The target is a DUF2283 domain-containing protein from the DPANN group of archaea, possibly a single domain of it. Its binding site combines a helix, several strands and nearby loops, offering hydrophobic side chains alongside polar and positively charged ones.

Target sequence: MAIKIHYDEEDDVFTIYDDEHKPSETVEFSEFLNIDIDKNKGIVGLEIFYASEFFSALNKVITKTLLESINKVSVECKNYRNNWFMVLVFENNGEEIRVQLPPLRKSEYTSPLIASCE

The binder is a 118-residue nanobody that starts as: QVQLVESGGGLVQAGGSLRLSCAASGSISDIITVGWYRQAPGKERELVAAIWIQLGYPYYADSVKGRFTISRDNAKNTVYLQMNSLKPEDTAVYYCAASEYGFDFDYWGQGTQVTVSS

Here is the predicted structure of the unmutated complex.
């Protein structure tokens, strides 16, 4: 599973995707987060708007400068009751910086295909 | 260094309402998530509701969705749990909890008893 990222520094948009899966629909989760799903409602991508604000609200260590320097992200998944909890793991100079995203309901998404889940 | 003080618990008849408050003080600048857990006798403690306080995004367990509302007043450093349409199975000790990272809660209040009579 090869996760790809793109940071549009001018528009402050951070994109995470897996080019092995074809998106069929985009869900506007919030003003900060669009979720790309395939035909089976599996999560195949994330589009994060106002990314420096979004990430700093979830982990103060994350700045625009950090986002500009990140070239590797992995996605982990925690399965808890009726929710998926995705964790973005940014690698920076051998250290991991972790950001837990808001919970995603299993009634709305079948699986986070971009994540390593159990 | 982080103190959480719950209030608003008590005895109420089924169908009634209660509003719990959790006031936070101390070194709270790094708190990103506040949640409410409950524990009934002989049962495991369960997460009922949580809120990312800067984003205002709520989470609810399925058993309370539509009946309970979590909210925050950041000027007062206080989180509320409005509990409507209460049922006897809502009887438990309710705990406020706070986290600097997602749902990994490190700080806990003393608990407040909620008893719903039929």
């Amino acid at each position: 599973m090869a996760i790809k990222i793109h940071y549009d520094e001018e528009d402050d948009v951070f994109t995470i995707y897996d080019d092995e899966h074809k998106p069929s629909e985009t869900v506007e989760f919030s003003e900060f987060l669009n979720i790309d799903i395939d035909k089976n409602k599996g999560i195949v991508g994330l589009e994060i708007f106002y990314a420096s604000e979004f990430f700093s609200a979830l982990n103060k260590v994350i700045t625009k400068t950090l986002l500009e320097s990140i070239n590797k992200v992995s996605v982990e998944c925690k399965n808890y009751r009726n929710n998926w909890f995705m964790v973005l793991v940014f690698e920076n100079n051998g250290e991991e910086i972790r950001v837990q995203l808001p919970p995603l309901r299993k009634s709305e998404y079948t699986s986070p295909l971009i994540a390593s889940c159990e | 260094q982080v103190q959480l003080v719950e209030s608003g618990g008590g005895l109420v008849q089924a169908g009634g309402s209660l509003r719990l408050s959790c006031a936070a003080s101390g070194s709270i600048s790094d708190i990103i998530t506040v949640g409410w857990y409950r524990q009934a006798p002989g049962k495991e403690r369960e997460l009922v509701a949580a809120i990312w306080i800067q984003l205002g995004y709520p989470y609810y367990a399925d058993s309370v969705k539509g009946r309970f509302t979590i909210s925050r007043d950041n000027a007062k450093n206080t989180v509320y749990l409005q509990m409507n349409s209460l049922k006897p199975e809502d009887t438990a000790v309710y705990y406020c909890a706070a986290s600097e990272y997602g749902f990994d809660f490190d700080y806990w209040g003393q608990g407040t008893q909620v008893t719903v009579s039929s």

Numbering runs sequentially along each chain, without an antibody scheme, and all substitutions are in the binder. Every structure and binding outcome here is computed, not measured. Each variant is compared with the parent sequence, the best design so far.

## Variant 1: Ile32 and Gly102

With valine in place of Ile32 and aspartate in place of Gly102, the binder is predicted to grip less tightly. Ile32, in CDR1, rests against target Leu58, while Gly102, in CDR3, grazes target Gln100. The variant cannot be placed reliably, so its contacts are unknown. Valine may fall short of the leucine, or aspartate may crowd the loop. The parent sequence stays.

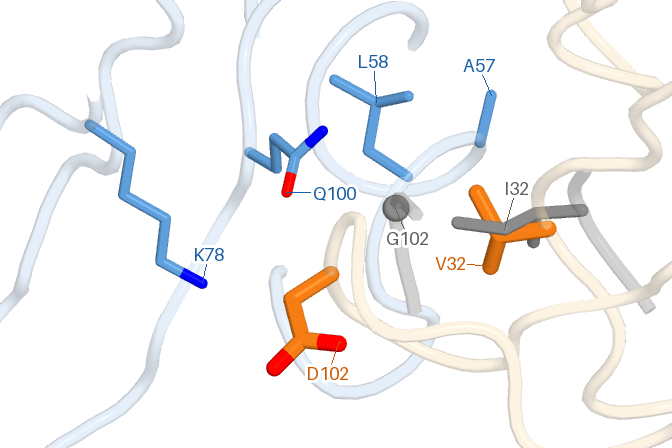
Valine for Ile32 and aspartate for Gly102 near target Leu58 and Gln100, with old side chains gray, new ones orange and target residues blue. Only one of the repeated predictions is pictured each time, with dashes for its possible hydrogen bonds; some don't hold up in repeat predictions, and the text doesn't count them.

## Variant 2: Tyr101 and Gly102

With glycine in place of Tyr101 and valine in place of Gly102, the modelled grip is looser than before. Tyr101 lies along target strand residues Arg98, Val99 and Gln100. No dependable complex emerges, plausibly because glycine has no side chain to cover that strand. Neither substitution is kept.

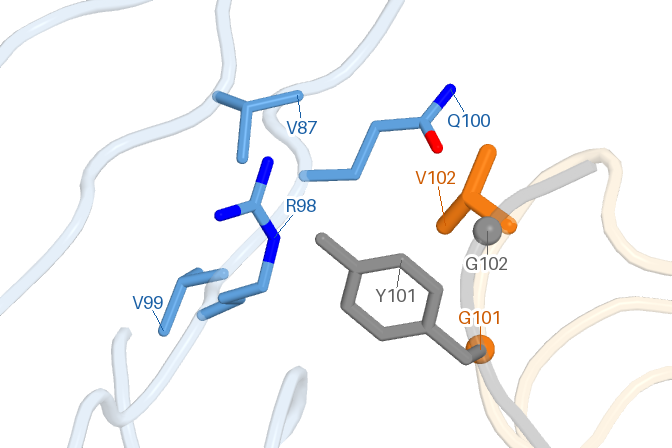
Glycine for Tyr101 and valine for Gly102, overlaid on the parent's pose beside target Arg98, Val99 and Gln100.

## Variant 3: Tyr59 and Phe103

Given asparagine in place of Tyr59 and histidine in place of Phe103, the nanobody is expected to bind more weakly. Tyr59, in CDR2, hydrogen-bonds to target Asn83 and leans on target Pro103, while binder Phe103 meets target Phe85. The new arrangement is uncertain, but both replacements are smaller and more polar, probably costing hydrophobic contact. Both are discarded.

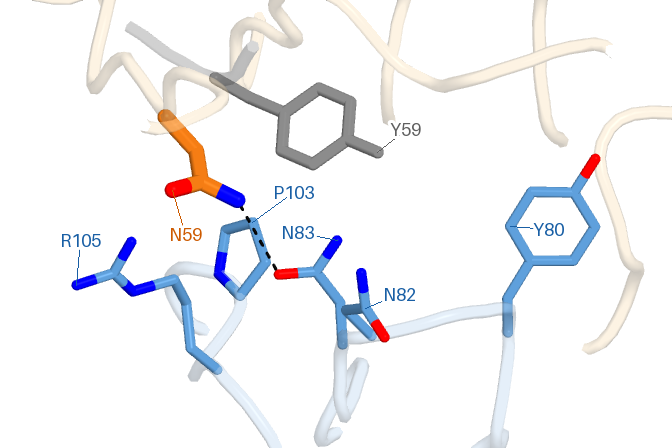
Asparagine for Tyr59, with target Asn83, Pro103 and Arg105.

## Variant 4: Asp30, Tyr101 and Gly102

Phenylalanine in place of both Asp30 and Tyr101, with glutamate in place of Gly102, makes a variant to drop: predicted binding is worse. The substitutions remove Asp30's salt bridge to target Lys60 and Tyr101's hydroxyl, and add charge where the parent approaches target Gln100. Without a trustworthy pose, contacts cannot show which matters.

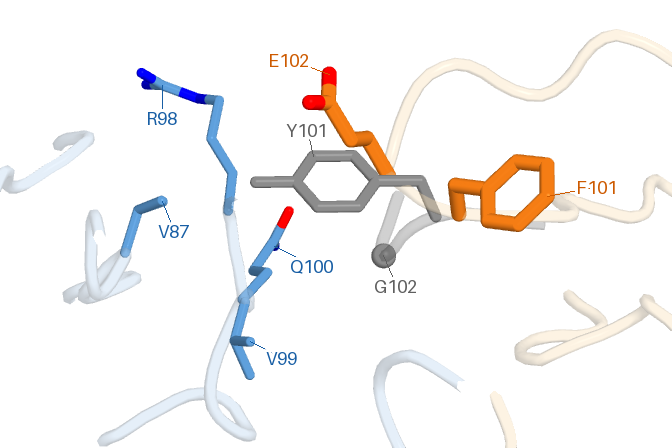
Phenylalanine for Tyr101 and glutamate for Gly102, overlaid on the parent's pose near target Arg98 and Gln100.

## Variant 5: Ser29, Leu55 and Tyr57

Against the parent sequence, glycine in place of Ser29, threonine in place of Leu55 and leucine in place of Tyr57 likely lose on computed binding. Ser29 has no stable partner, but Leu55 touches target Ala57 and Leu58, and Tyr57 touches target Phe29 and Pro102. Shrinking both CDR2 side chains may thin this hydrophobic patch. The variant finds no clear pose and is dropped.

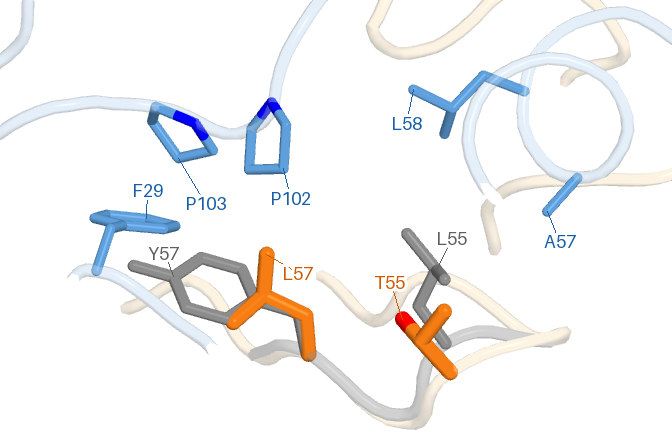
Threonine for Leu55 and leucine for Tyr57, overlaid on the parent's pose by target Phe29, Leu58 and Pro102.

## Variant 6: Tyr57 and Phe103

The form with phenylalanine in place of Tyr57 and proline in place of Phe103 is predicted to grip less tightly. The ring that faces target Phe29 loses only its hydroxyl, whereas proline removes the ring facing target Phe85 and constrains the backbone. Proline seems the harsher change, though the unresolved complex cannot confirm this. The parent stands.

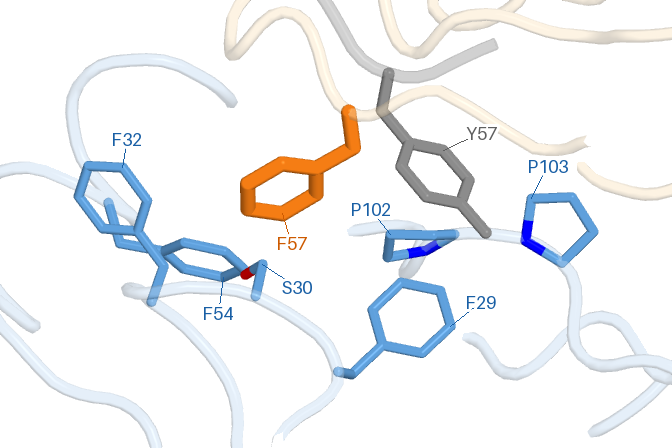
Phenylalanine for Tyr57, with target Phe29 and Pro102.

## Variant 7: Gly102 and Phe103

With leucine in place of both Gly102 and Phe103, the computed grip is looser. The new contacts are undetermined. Leucine may be too bulky beside target Gln100, or its branched shape may fit poorly against target Phe85. Neither substitution carries forward.

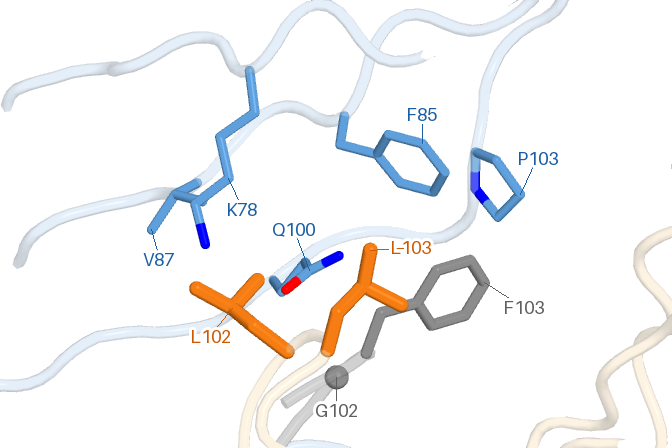
Leucines for Gly102 and Phe103, overlaid on the parent's pose near target Phe85 and Gln100.

## Variant 8: Ser29 and Leu55

With alanine in place of Ser29 and tryptophan in place of Leu55, the nanobody is expected to bind more weakly. Since Ser29 makes no lasting contact, suspicion falls on tryptophan, which may overfill leucine's space against target Ala57 and Leu58. No reliable pose is available to check this, and the parent remains.

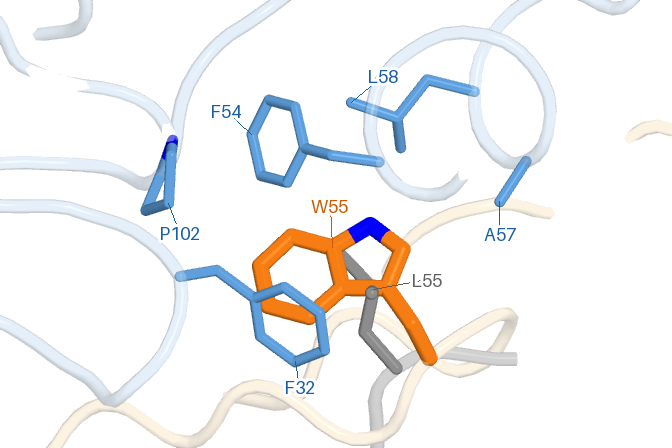
Tryptophan for Leu55, with target Phe54, Ala57 and Leu58.

## Variant 9: Ser29, Ile32 and Tyr57

Leucine in place of Ser29, tyrosine in place of Ile32 and tryptophan in place of Tyr57 make a variant to discard, with worse predicted binding. All three side chains grow. Ile32 already reaches target Leu58, and Tyr57 target Phe29 and Pro102, so crowding is a reasonable guess, although the variant's placement is unclear.

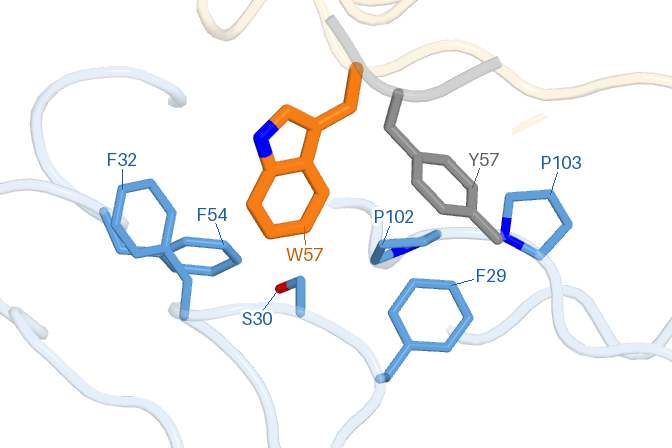
Tryptophan for Tyr57, with target Phe29, Phe32 and Pro102.

## Variant 10: Ser29, Tyr59 and Tyr101

Against the parent sequence, aspartate in place of Ser29, leucine in place of Tyr59 and glutamine in place of Tyr101 likely lose on modelled binding. Leucine cannot reproduce the hydrogen bond to target Asn83, and glutamine lacks the ring that covers target Arg98 through Gln100. Either loss might explain why no convincing complex appears. The starting design remains the parent.

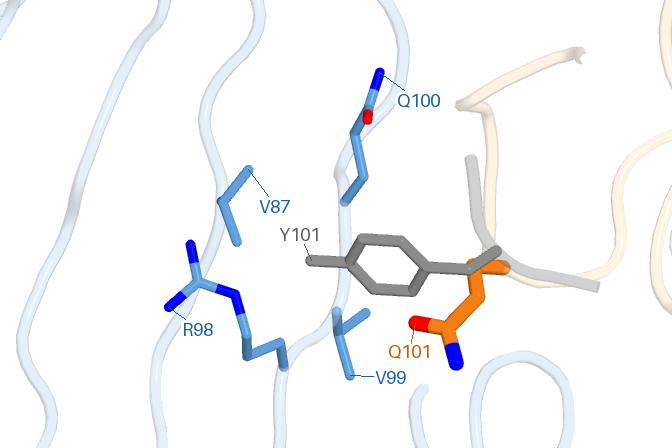
Glutamine for Tyr101, with target Arg98, Val99 and Gln100.

## Variant 11: Thr33 and Phe103

The form with valine in place of Thr33 and methionine in place of Phe103 is predicted to grip far more tightly. Binder Met103 keeps the contact with target Phe85 and also reaches target Pro103, although binder Tyr101 loses touch with target Val99.

Methionine is hydrophobic, unbranched and flexible, so it may follow this surface better than phenylalanine, histidine, proline or leucine. Position 33 has no steady target contact before or after, but valine could help by supporting the binder's loops, so the credit cannot be assigned. Both substitutions enter the new parent sequence.

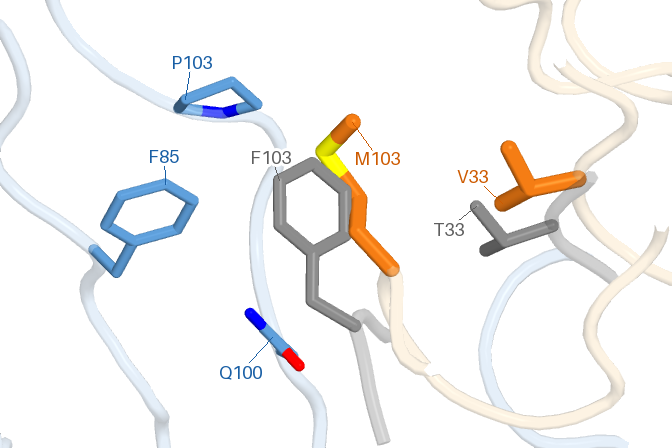
Methionine for Phe103 and valine for Thr33, with target Phe85, Gln100 and Pro103.

## Variant 12: Leu55 and Tyr59

With tyrosine in place of Leu55 and asparagine in place of Tyr59, the modelled grip is far looser. In the current parent, Leu55 nestles among target Phe32, Phe54, Ala57 and Leu58. Tyrosine may not fit there, and asparagine may be too short to reach target Asn83. The variant lacks a credible pose and is set aside.

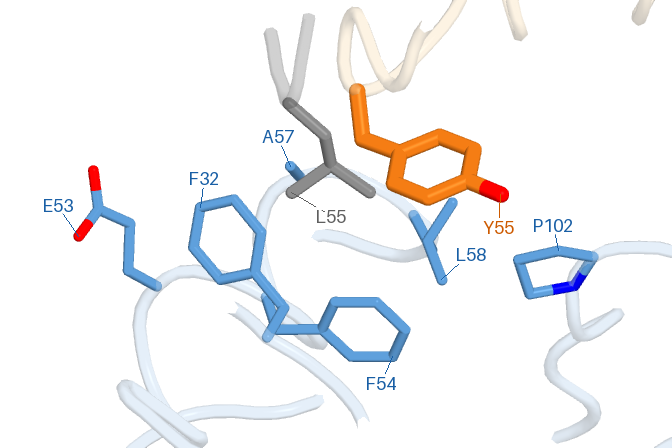
Tyrosine for Leu55, with target Phe32, Phe54, Ala57 and Leu58.

## Variant 13: Leu55 and Tyr57

Given valine in place of Leu55 and leucine in place of Tyr57, the nanobody is expected to bind much more weakly. Valine shortens the reach toward target Phe54, and leucine removes the ring lying against target Phe29, Ser30 and Pro102. The new contacts are unknown, but hydrophobicity without matching shape seems insufficient. The parent is retained.

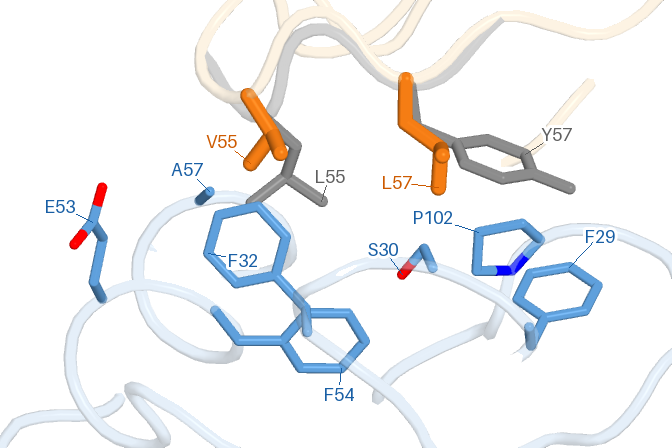
Valine for Leu55 and leucine for Tyr57, overlaid on the parent's pose by target Phe29, Phe54 and Pro102.

## Variant 14: Ile32, Trp52 and Leu55

Leucine in place of Ile32, isoleucine in place of Trp52 and tryptophan in place of Leu55 make a variant to drop: predicted binding is far worse. All three original residues touch target Leu58, and Trp52 also spans target Pro102 and Pro103. Reshaping them together probably disrupts this cluster, though no firm pose shows how.

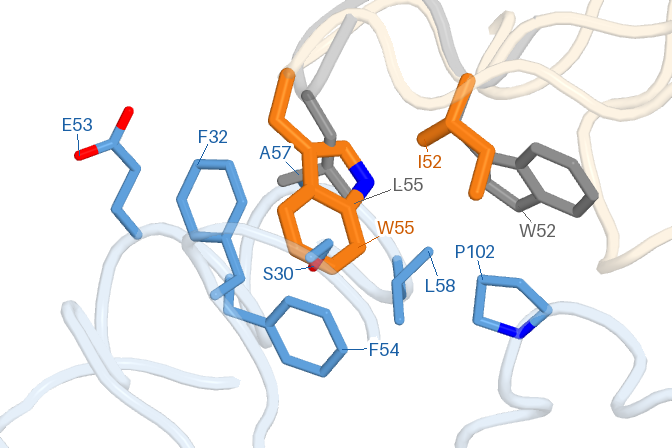
Isoleucine for Trp52 and tryptophan for Leu55, overlaid on the parent's pose near target Leu58 and Pro102.

## Variant 15: Leu55, Tyr57 and Tyr59

Against the parent sequence, methionine in place of Leu55, arginine in place of Tyr57 and tryptophan in place of Tyr59 likely lose heavily on computed binding. Arginine brings charge to a position facing target Phe29 and Pro102, and tryptophan lacks tyrosine's hydroxyl for bonding to target Asn83. Both are plausible costs, but the geometry is unresolved. Nothing is kept.

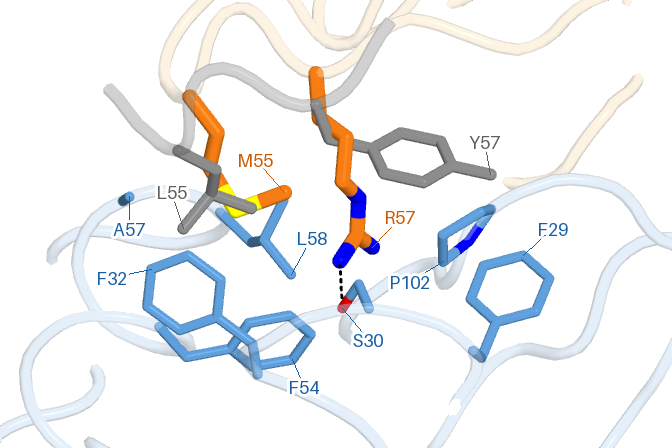
Methionine for Leu55 and arginine for Tyr57, with target Phe29, Phe54 and Pro102.

## Variant 16: Leu55, Tyr57 and Gly102

With valine in place of Leu55, glycine in place of Tyr57 and alanine in place of Gly102, the binder is predicted to grip far less tightly. It settles into no definite pose. The smaller CDR2 residues presumably leave target Phe29 and Phe54 poorly covered, while alanine's effect near target Gln100 cannot be separated. The parent is unchanged.

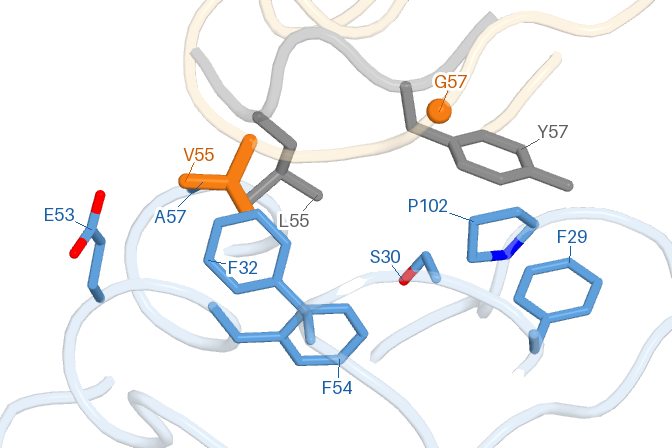
Valine for Leu55 and glycine for Tyr57, overlaid on the parent's pose beside target Phe29 and Phe54.

## Variant 17: Asp30, Trp52 and Gln54

With serine in place of Asp30, tyrosine in place of Trp52 and glycine in place of Gln54, the modelled grip is tighter than before. Tyr52 preserves the contacts with target Leu58, Pro102 and Pro103 using a smaller ring. Ser30 gives up the salt bridge and only brushes target Lys60, and Gly54 keeps little of glutamine's contact with target Ala57.

These contacts do not explain the gain. Tyrosine may fit more comfortably, or glycine may relax the CDR2 turn. All three substitutions join the parent sequence.

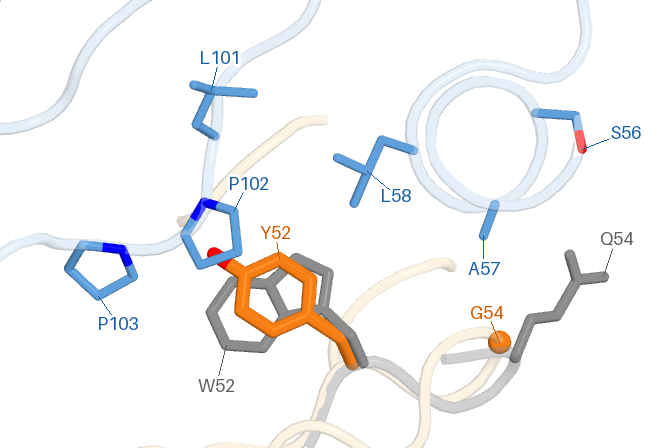
Tyrosine for Trp52 and glycine for Gln54, with target Ala57, Leu58, Pro102 and Pro103.

## Variant 18: Val34 and Glu100

Given methionine in place of Val34 and aspartate in place of Glu100, the nanobody is expected to bind more strongly. Neither position consistently touches the target before or after, so the effect may be indirect, through internal packing or loop shape. Both substitutions are kept.

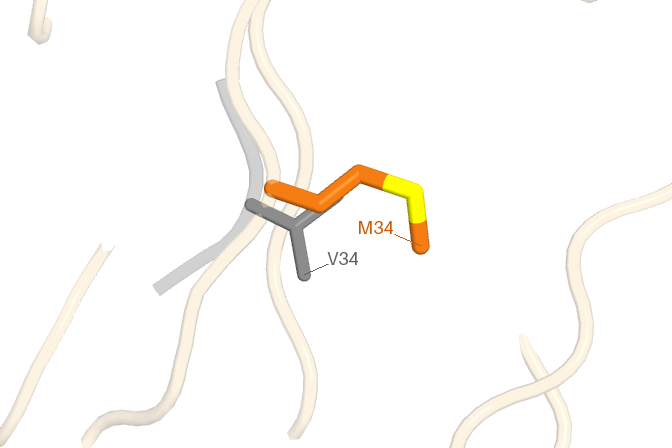
Methionine for Val34, with no target residue close enough to draw.

## The resulting design

Variant 18 is the best overall, with far better predicted binding than the start and a confidently modelled interface. Its new residues are Ser30, Val33, Met34, Tyr52, Gly54, Asp100 and Met103.

Final sequence: QVQLVESGGGLVQAGGSLRLSCAASGSISSIIVMGWYRQAPGKERELVAAIYIGLGYPYYADSVKGRFTISRDNAKNTVYLQMNSLKPEDTAVYYCAASDYGMDFDYWGQGTQVTVSS

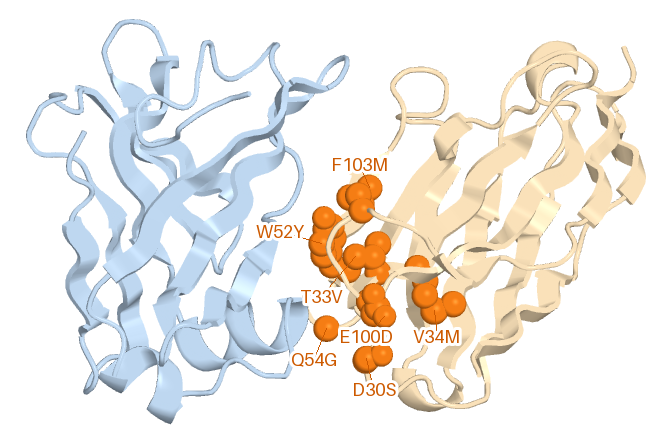
The final complex, with the target pale blue, the binder pale orange and side chains that differ from the start as orange spheres.

## What the target wants

The predictions favor a closely fitted hydrophobic center. Binder Ile32 and Leu55 supply medium-sized aliphatic side chains against target Leu58, with Leu55 also meeting target Phe32, Phe54 and Ala57. Aromatic rings at binder positions 52, 57 and 59 cover target Pro102 and Pro103 between them. In CDR3, Tyr101 lies against target Arg98 and Gln100, and flexible Met103 meets target Phe85 while making a backbone hydrogen bond to target Gln100.

Polar contacts complete the modelled interface. Binder Ser29 hydrogen-bonds to target Lys60, and binder Tyr59 to target Asn83. Target Arg105 forms a backbone hydrogen bond with binder Tyr60 and a salt bridge with binder Asp62, despite the like charge of binder Lys65 nearby. The original salt bridge to target Lys60 appears dispensable.

The predictions disfavor variants that replace the binder's Ile32, Leu55, Tyr57, Tyr59 or Tyr101, or add a side chain at Gly102. Because every variant combines substitutions, these warnings describe patterns rather than isolated effects. The favored approach preserves those residues and adjusts their neighbors, including ones that make no steady contact with the target.